The starting design is a nanobody modelled against a largely helical patch of TusD, a sulfurtransferase complex subunit from a gammaproteobacterium.

Target sequence: MTTFVCINNLSDFSNDLESPKIFVKERLSGEKISGLFFYSNAVNEFLNEARLTEWLEYSLSEEIPVYACRNSLIKRNISEKINPLINVVGLGQLIEGVLNNNKTIVIGSL

Starting nanobody: DVQLQASGGGSVQAGGSLRLSCVASQNISEFVILGWYRQVPGSQRERVALIGDSVTVYAGSVEGRFTISRDNAKNSIYLQMNNLKPEDSAVYYCRALSRKSYWGQGTQVTVSS

Co-folded model of the target and the binder:
């Protein structure tokens, strides 16, 4: 059973705040995650290079792809060339994620 | 496959310093993230320090005391550990991470009070 995870908002944080591993453990314990799709304000996570590095470490360690919504990046004037290992995608990937998984979980509410 | 050889562990008294080294069998410039992790018996490995292209990340418990560095010419990753505390006692593992993850064999650090 696989779960697609959509994240639209995360709290402000420092390097001492919630690591990606802890974030997932606290909110998604027991889920078999197929991907993490960041949209809306959650794409601001990638502006901090330390936070980006922590998400990349998580993504590579767990073999879980991380997606960033292209329109959300553009709207916030964030470069689409964040990192080659962050999958910058459009609505089609969100739709594919919802349709190809048993469950979709949305984290955050604007 | 990539081989990582960790060394430099040992026994020191609290307040002391150690420098860990990890030598890779292939160019470390090919990896996205290099890092040091530690484990005490009965616990999960925990992240200590990561180094990417232009950024370093530290666990809060070691920030200001530990410094990760790399020397691509020597295919080596280092962890300088200063002001060591008994709670820093663990086996320390280096890691090289890309699409695959490679671990060193570990080197024991023991800090006595």
């Amino acid at each position: 059973m696989t779960t697609f995870v959509c994240i639209n908002n995360l709290s402000d944080f420092s390097n001492d705040l919630e690591s990606p591993k802890i974030f997932v453990k606290e909110r998604l314990s027991g889920e078999k995650i197929s991907g993490l799709f960041f949209y809306s304000n959650a794409v601001n996570e990638f502006l901090n290079e330390a936070r980006l590095t922590e998400w990349l470490e998580y993504s590579l360690s767990e073999e879980i792809p991380v997606y960033a919504c292209r329109n959300s990046l553009i709207k916030r004037n964030i470069s689409e060339k964040i990192n080659p290992l962050i999958n910058v995608v459009g609505l089609g990937q969100l739709i594919e994620g919802v349709l190809n998984n048993n469950k979709t979980i949305v984290i955050g509410s604007l | 496959d990539v081989q990582l050889q960790a060394s430099g562990g040992g026994s020191v008294q609290a307040g002391g310093s150690l420098r860990l080294s990890c030598v890779a069998s292939q160019n470390i410039s090919e990896f996205v993230i290099l890092g040091w992790y530690r484990q005490v018996p009965g616990s999960q490995r925990e992240r200590v320090a990561l180094i990417g292209d232009s950024v370093t990340v530290y666990a809060g418990s070691v920030e200001g005391r530990f410094t990760i560095s790399r020397d691509n010419a020597k295919n080596s990753i280092y962890l300088q550990m200063n002001n060591l505390k008994p709670e820093d006692s663990a086996v320390y593992y280096c890691r090289a991470l890309s699409r695959k993850s490679y671990w060193g064999q570990g080197t024991q650090v023991t800090v006595s009070s």

Numbering runs sequentially along each chain and follows no antibody scheme. All structures and binding changes here come from computation on predicted interfaces, and none is measured.

The target's Glu57 lies at the centre, forming salt bridges with the binder's Arg47 and Arg95 and a hydrogen bond with its Tyr37. Around it, the binder's Ile33, Leu50 and Leu97 cover the helical surface from target Thr53 to Leu60. CDR2 extends to target Glu49 and Ala50, while CDR1 reaches target Leu85 in a neighbouring loop.

## Round 1: positions 31 and 98

Asparagine in place of Phe31, with glutamine in place of Ser98, gives a far poorer predicted binder. Originally Phe31 has no steady partner and Ser98 only grazes target Leu60. The variant cannot be placed reliably, which such sparse contacts do not explain.

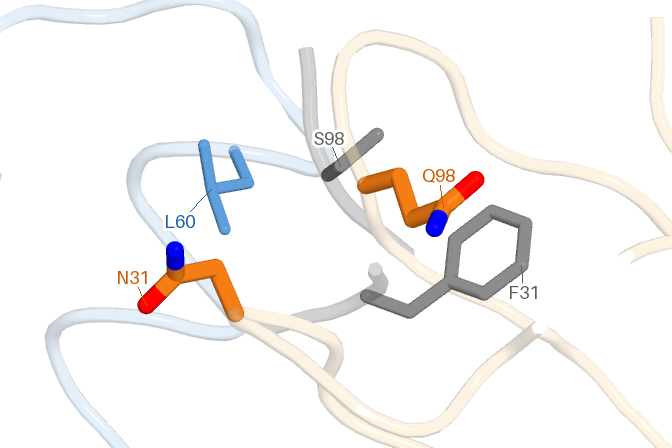
Asn31 and Gln98 overlaid on the earlier pose near target Leu60, with old side chains gray, new ones orange and target residues blue. These views use one predicted model apiece and draw its polar contacts as dashes; a bond that most other predictions lack is treated as absent in the text.

## Round 2: positions 55 and 97

With arginine in place of Val55 and asparagine in place of Leu97, predicted binding is greatly reduced. Val55 rests against target Glu49 and Ala50, and Leu97 against target Glu57 and Leu60. No dependable pose emerges, perhaps because polar side chains replace this nonpolar packing poorly.

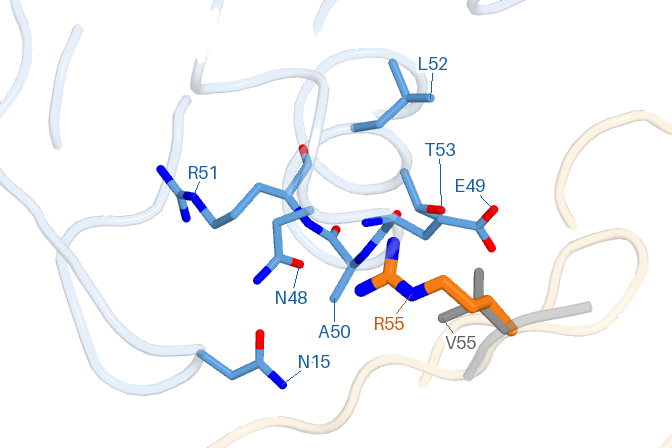
Arg55 overlaid on the earlier pose near target Glu49, Ala50 and Thr53.

## Round 3: positions 32 and 98

Isoleucine in place of Val32, with threonine in place of Ser98, underperforms in silico. In CDR1, Val32 touches target Leu60 and Leu85, whereas the larger isoleucine keeps only Leu85. Thr98, like serine, merely brushes target Leu60. The lost hydrophobic contact may account for the decline.

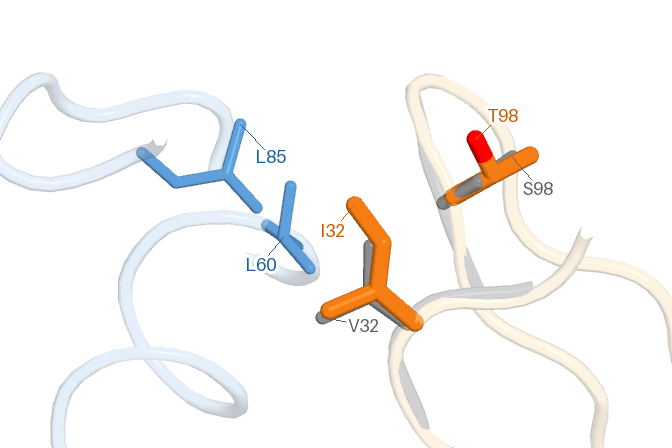
Ile32 and Thr98 with target Leu60 and Leu85.

## Round 4: positions 33 and 55

Lysine in place of Ile33 and phenylalanine in place of Val55 are together computed to be highly unfavorable. Ile33 lies against target Thr53, Leu56 and Glu57. Burying a charge there could be costly, as could fitting a ring beside target Ala50, but the variant's placement is too uncertain to tell.

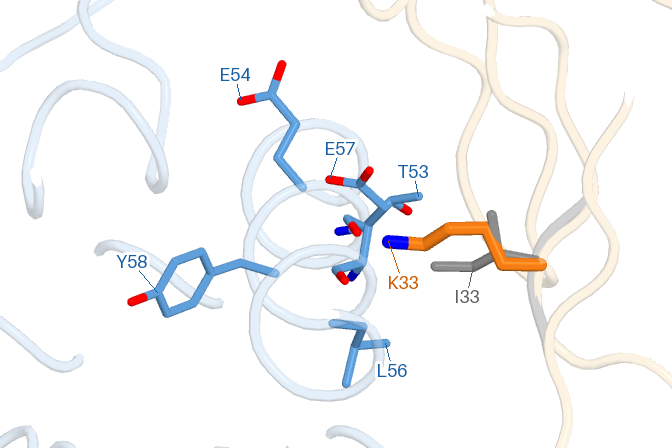
Lys33 overlaid on the earlier pose near target Thr53, Leu56 and Glu57.

## Round 5: positions 33 and 54

With asparagine in place of Ile33 and histidine in place of Ser54, the modelled interface deteriorates sharply. The edits remove a central hydrophobic side chain and the serine that hydrogen-bonds to target Glu49. Either loss might explain why no convincing pose remains.

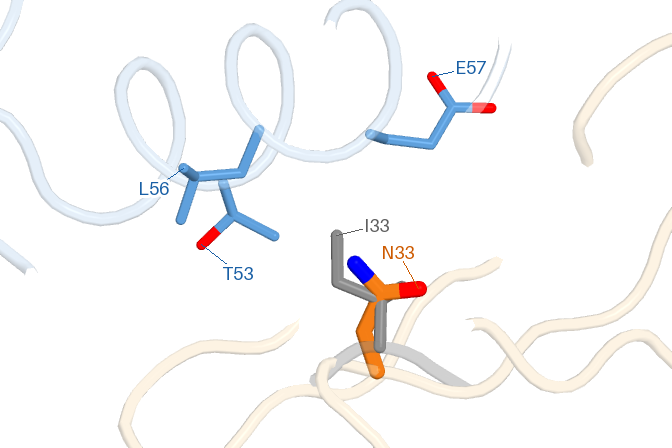
Asn33 overlaid on the earlier pose near target Thr53, Leu56 and Glu57.

## Round 6: positions 53 and 57

Tyrosine in place of Asp53, with isoleucine in place of Val57, makes a better predicted binder. Asp53 has no steady contact, but Tyr53 lies against target Pro84 and makes a backbone hydrogen bond to target Glu49. Ile57 retains valine's contacts with target Ala50, Thr53 and Glu54.

Elsewhere, binder Ser54 gains a backbone hydrogen bond to target Glu49 and binder Arg99 bonds to the backbone of target Pro84, although binder Val32 leaves target Leu60. Aromatic rings pack well on proline, and removing a negative charge near an acidic surface may also help. Both edits are carried into the new running best.

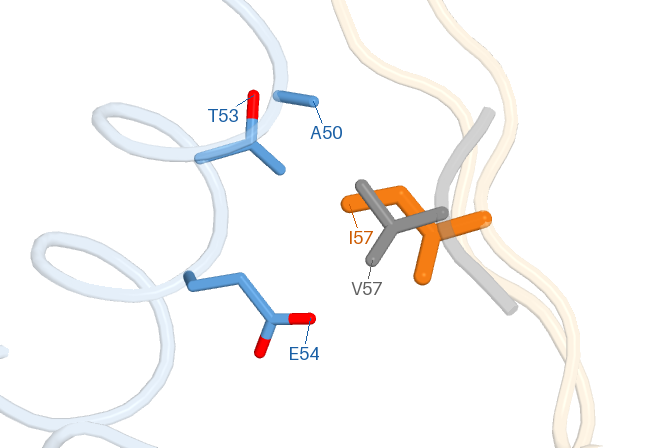
Isoleucine in place of Val57, with target Ala50, Thr53 and Glu54.

## Round 7: positions 31 and 33

Asparagine in place of Phe31, with valine in place of Ile33, reduces predicted binding. Asn31 picks up target Pro84, but the shorter Val33 no longer reaches target Glu57. Binder Arg95 loses its salt bridge there, and binder Tyr53 and Arg99 lose their links to target Pro84. Thinner central packing may loosen the surrounding contacts.

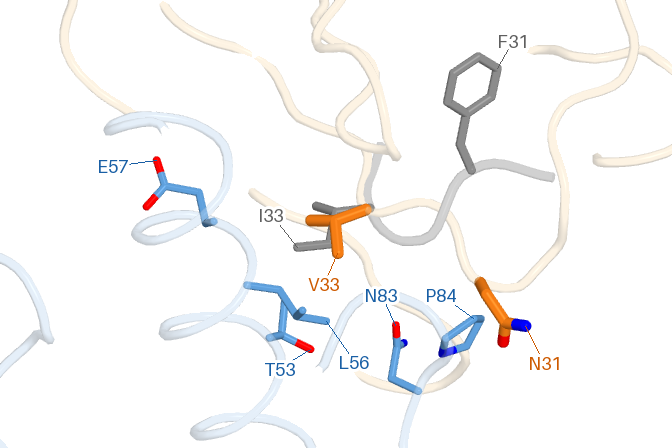
Val33 and Asn31 with target Thr53, Leu56, Glu57 and Pro84.

## Round 8: positions 31 and 55

With asparagine in place of both Phe31 and Val55, the design underperforms in silico. Asn31 again meets target Pro84, while Asn55 trades packing on target Ala50 for a hydrogen bond to target Thr53. This apparently fails to offset the contacts lost by binder Val32, Ile33 and Tyr53.

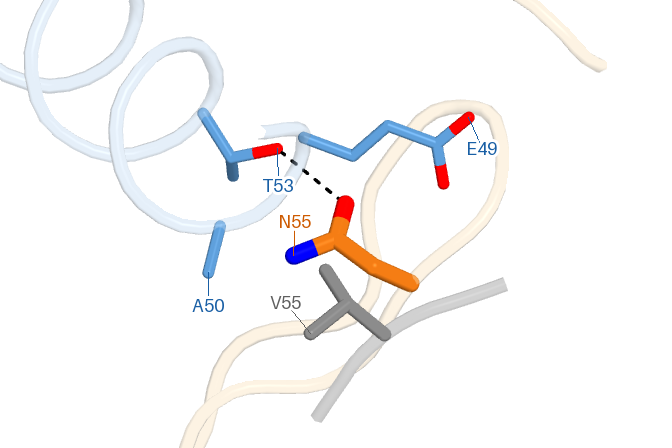
Asparagine in place of Val55, with target Glu49, Ala50 and Thr53.

## Round 9: positions 52 and 55

Leucine in place of Gly52, with asparagine in place of Val55, yields a much poorer predicted binder. Gly52 scarcely touches target Glu49, while Val55 covers that residue and target Ala50. Without a trustworthy pose for the altered CDR2, neither edit can be blamed alone.

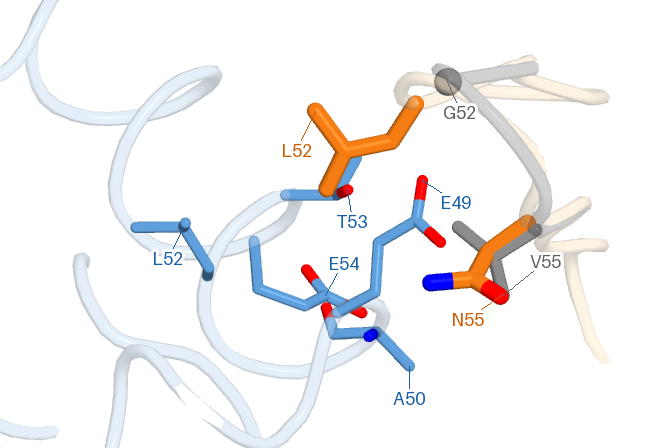
Binder Leu52 and Asn55 overlaid on the earlier pose near target Glu49, Ala50 and Thr53.

## Round 10: positions 95 and 97

Leucine in place of Arg95 and lysine in place of Leu97 are jointly computed to be strongly unfavorable, and the pose becomes uncertain. Leucine cannot reproduce arginine's salt bridge to target Glu57 or its hydrogen bond to target Ser61. Lysine, meanwhile, probably suits target Leu60 less well than a nonpolar partner does.

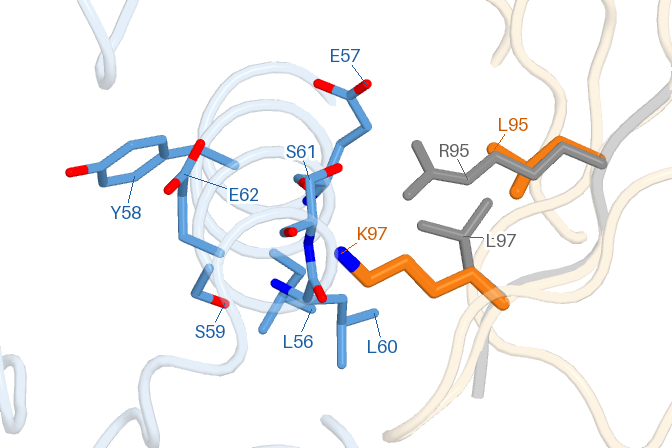
Leu95 and Lys97 overlaid on the earlier pose near target Glu57, Leu60 and Ser61.

## Round 11: positions 57 and 95

With valine in place of Ile57 and asparagine in place of Arg95, predicted binding falls steeply. No reliable pose is found. Valine fits the starting interface, so suspicion falls on the short, neutral asparagine, which cannot form a salt bridge with target Glu57.

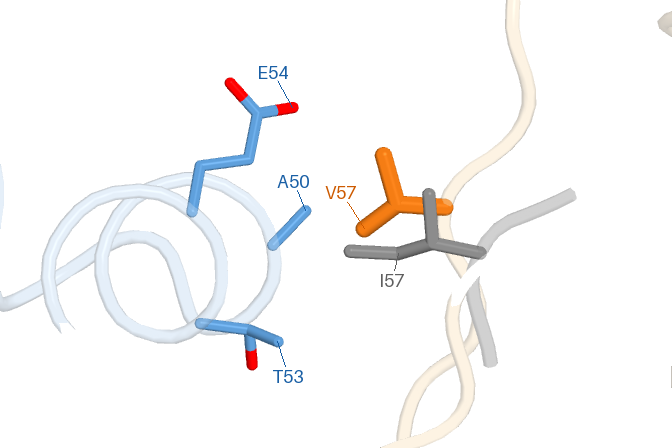
Valine in place of Ile57, with target Ala50, Thr53 and Glu54.

## Round 12: positions 57 and 99

Valine in place of Ile57, with glycine in place of Arg99, underperforms by a wide margin in silico. Valine keeps the same partners, but glycine gives up arginine's hold on target Pro84 and Leu85. Binder Tyr53 also leaves that proline, and CDR2 loses backbone hydrogen bonds to target Glu49, suggesting that these contacts support one another.

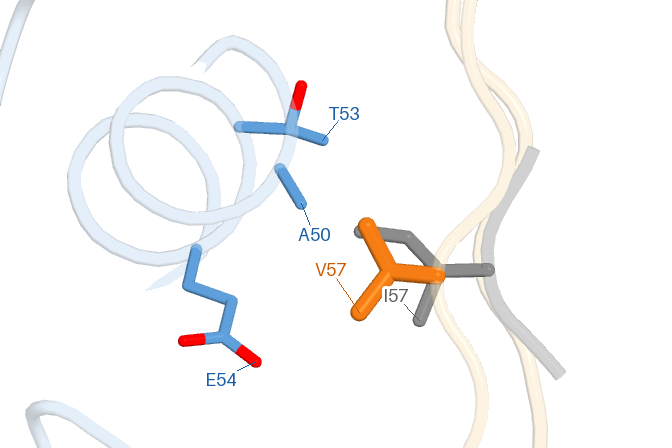
Valine in place of Ile57, beside target Ala50, Thr53 and Glu54.

## Round 13: positions 52 and 98

With leucine in place of Gly52 and threonine in place of Ser98, the modelled interface deteriorates severely. Gly52 only skims target Glu49, as Ser98 does target Leu60 and Leu85. The variant has no dependable placement, and these light contacts do not reveal why.

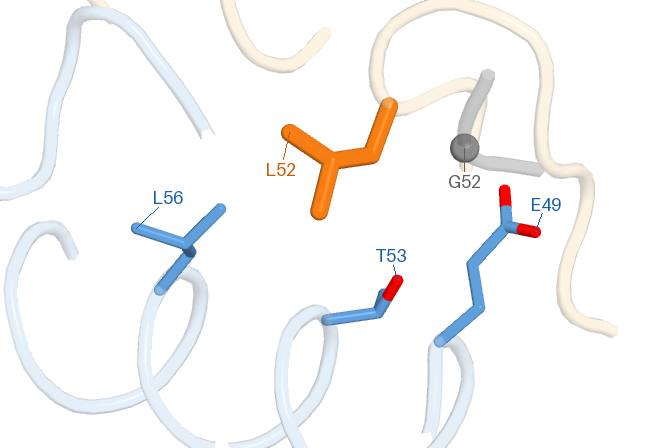
Leucine in place of Gly52, with target Glu49, Thr53 and Leu56.

## Round 14: positions 55 and 99

Asparagine in place of Val55, with lysine in place of Arg99, gives a poorer predicted binder. Asn55 again exchanges target Ala50 for Thr53, and CDR2 loses backbone hydrogen bonds to target Glu49. Lys99 hardly reaches target Leu85 and lacks the bond to target Pro84, so charge alone seems unable to replace arginine's guanidinium group.

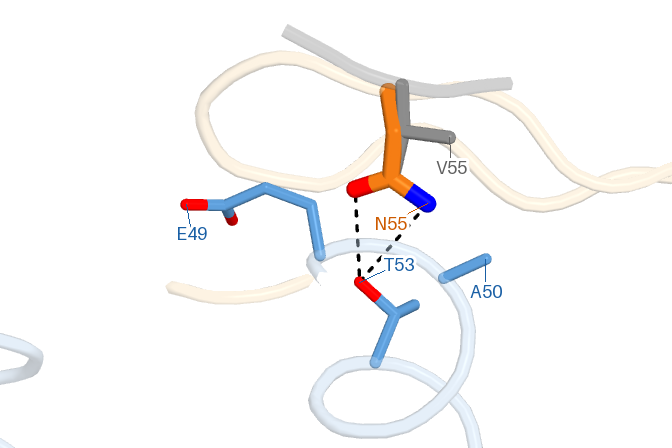
Asparagine in place of Val55, beside target Glu49, Ala50 and Thr53.

## Round 15: positions 98 and 99

With tyrosine in place of Ser98 and isoleucine in place of Arg99, predicted binding is reduced. Both new side chains only graze the target, around Leu60, and isoleucine cannot supply arginine's hydrogen bond to target Pro84. Binder Tyr53 loses its proline contact and binder Arg95 its salt bridge, probably adding to the cost.

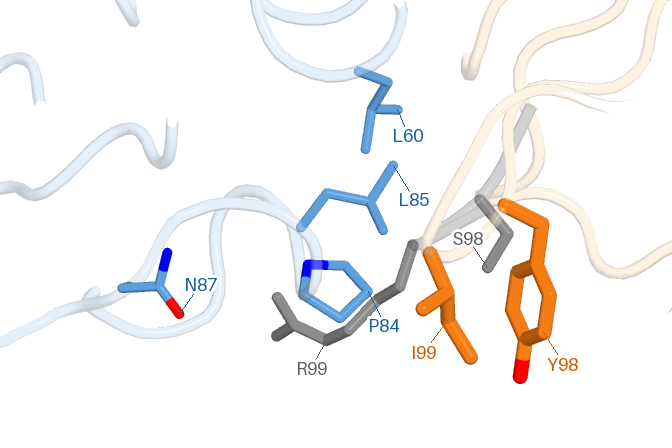
Tyr98 and Ile99 with target Leu60, Pro84, Leu85 and Asn87.

## Round 16: positions 31 and 52

With asparagine in place of Phe31 and leucine in place of Gly52, predicted binding is greatly improved, and both edits join the running best. Unlike phenylalanine, Asn31 rests on target Pro84 and makes a backbone hydrogen bond to target Asn83. Where glycine offers almost no contact, binder Leu52 packs against the target's Leu52 and Thr53.

Binder Tyr53 now lies on target Glu49 and hydrogen-bonds to target Asn83, giving up its earlier backbone bond and proline contact. Binder Leu50 gains packing on target Thr53, while binder Val32 leaves target Leu85. Each edit underperforms in its other pairings, so the gain plausibly depends on CDR1 and CDR2 adjusting together.

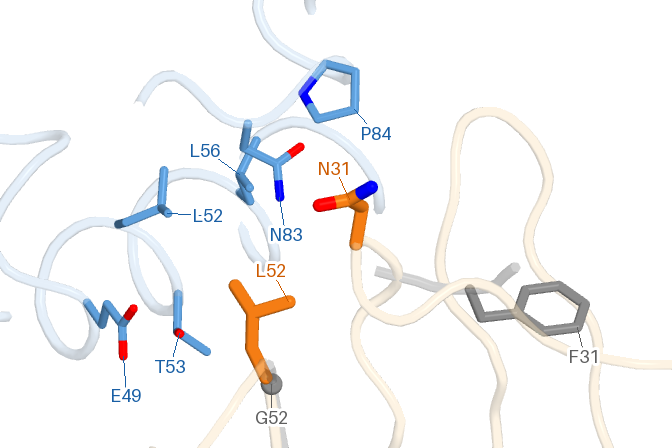
Binder Leu52 and Asn31 with the target's Glu49, Leu52, Thr53, Asn83 and Pro84.

## What the target favors

The best design overall comes from round 16. It carries Asn31, Leu52, Tyr53 and Ile57, has a confidently modelled interface, and is a far better predicted binder than the start.

Final nanobody: DVQLQASGGGSVQAGGSLRLSCVASQNISENVILGWYRQVPGSQRERVALILYSVTIYAGSVEGRFTISRDNAKNSIYLQMNNLKPEDSAVYYCRALSRKSYWGQGTQVTVSS

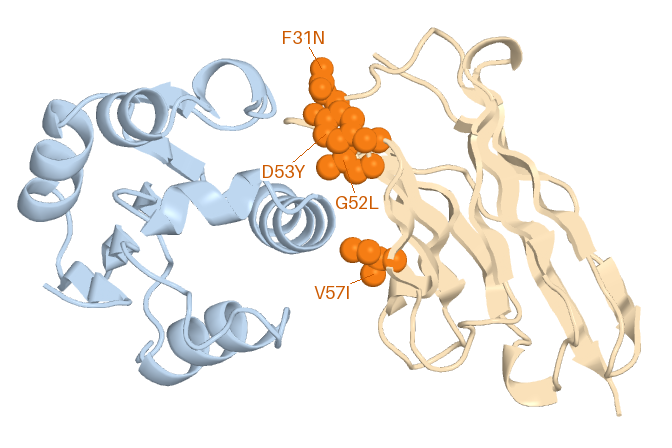
The final complex, with the target pale blue, the binder pale orange and side chains that differ from the start as orange spheres.

The predictions favor positive charge against the acidic helix, with binder Arg47 and Arg95 meeting target Glu57 alongside binder Tyr37. Around this centre they favor aliphatic packing from the binder's Ile33, Leu50, Val55, Ile57 and Leu97, joined by Leu52 when Asn31 accompanies it. The target's stretch from Asn83 to Asn87 is best served by hydrogen-bonding partners, here binder Asn31, Tyr53 and Arg99.

The predictions argue against shortening binder Ile33, making positions 33, 55 or 97 polar, and replacing Arg95 or Arg99, and no variant that enlarges Ser98 improves. Because every edit comes paired with another, these preferences remain inferences, and a side chain that fares poorly in one combination may still be useful in another.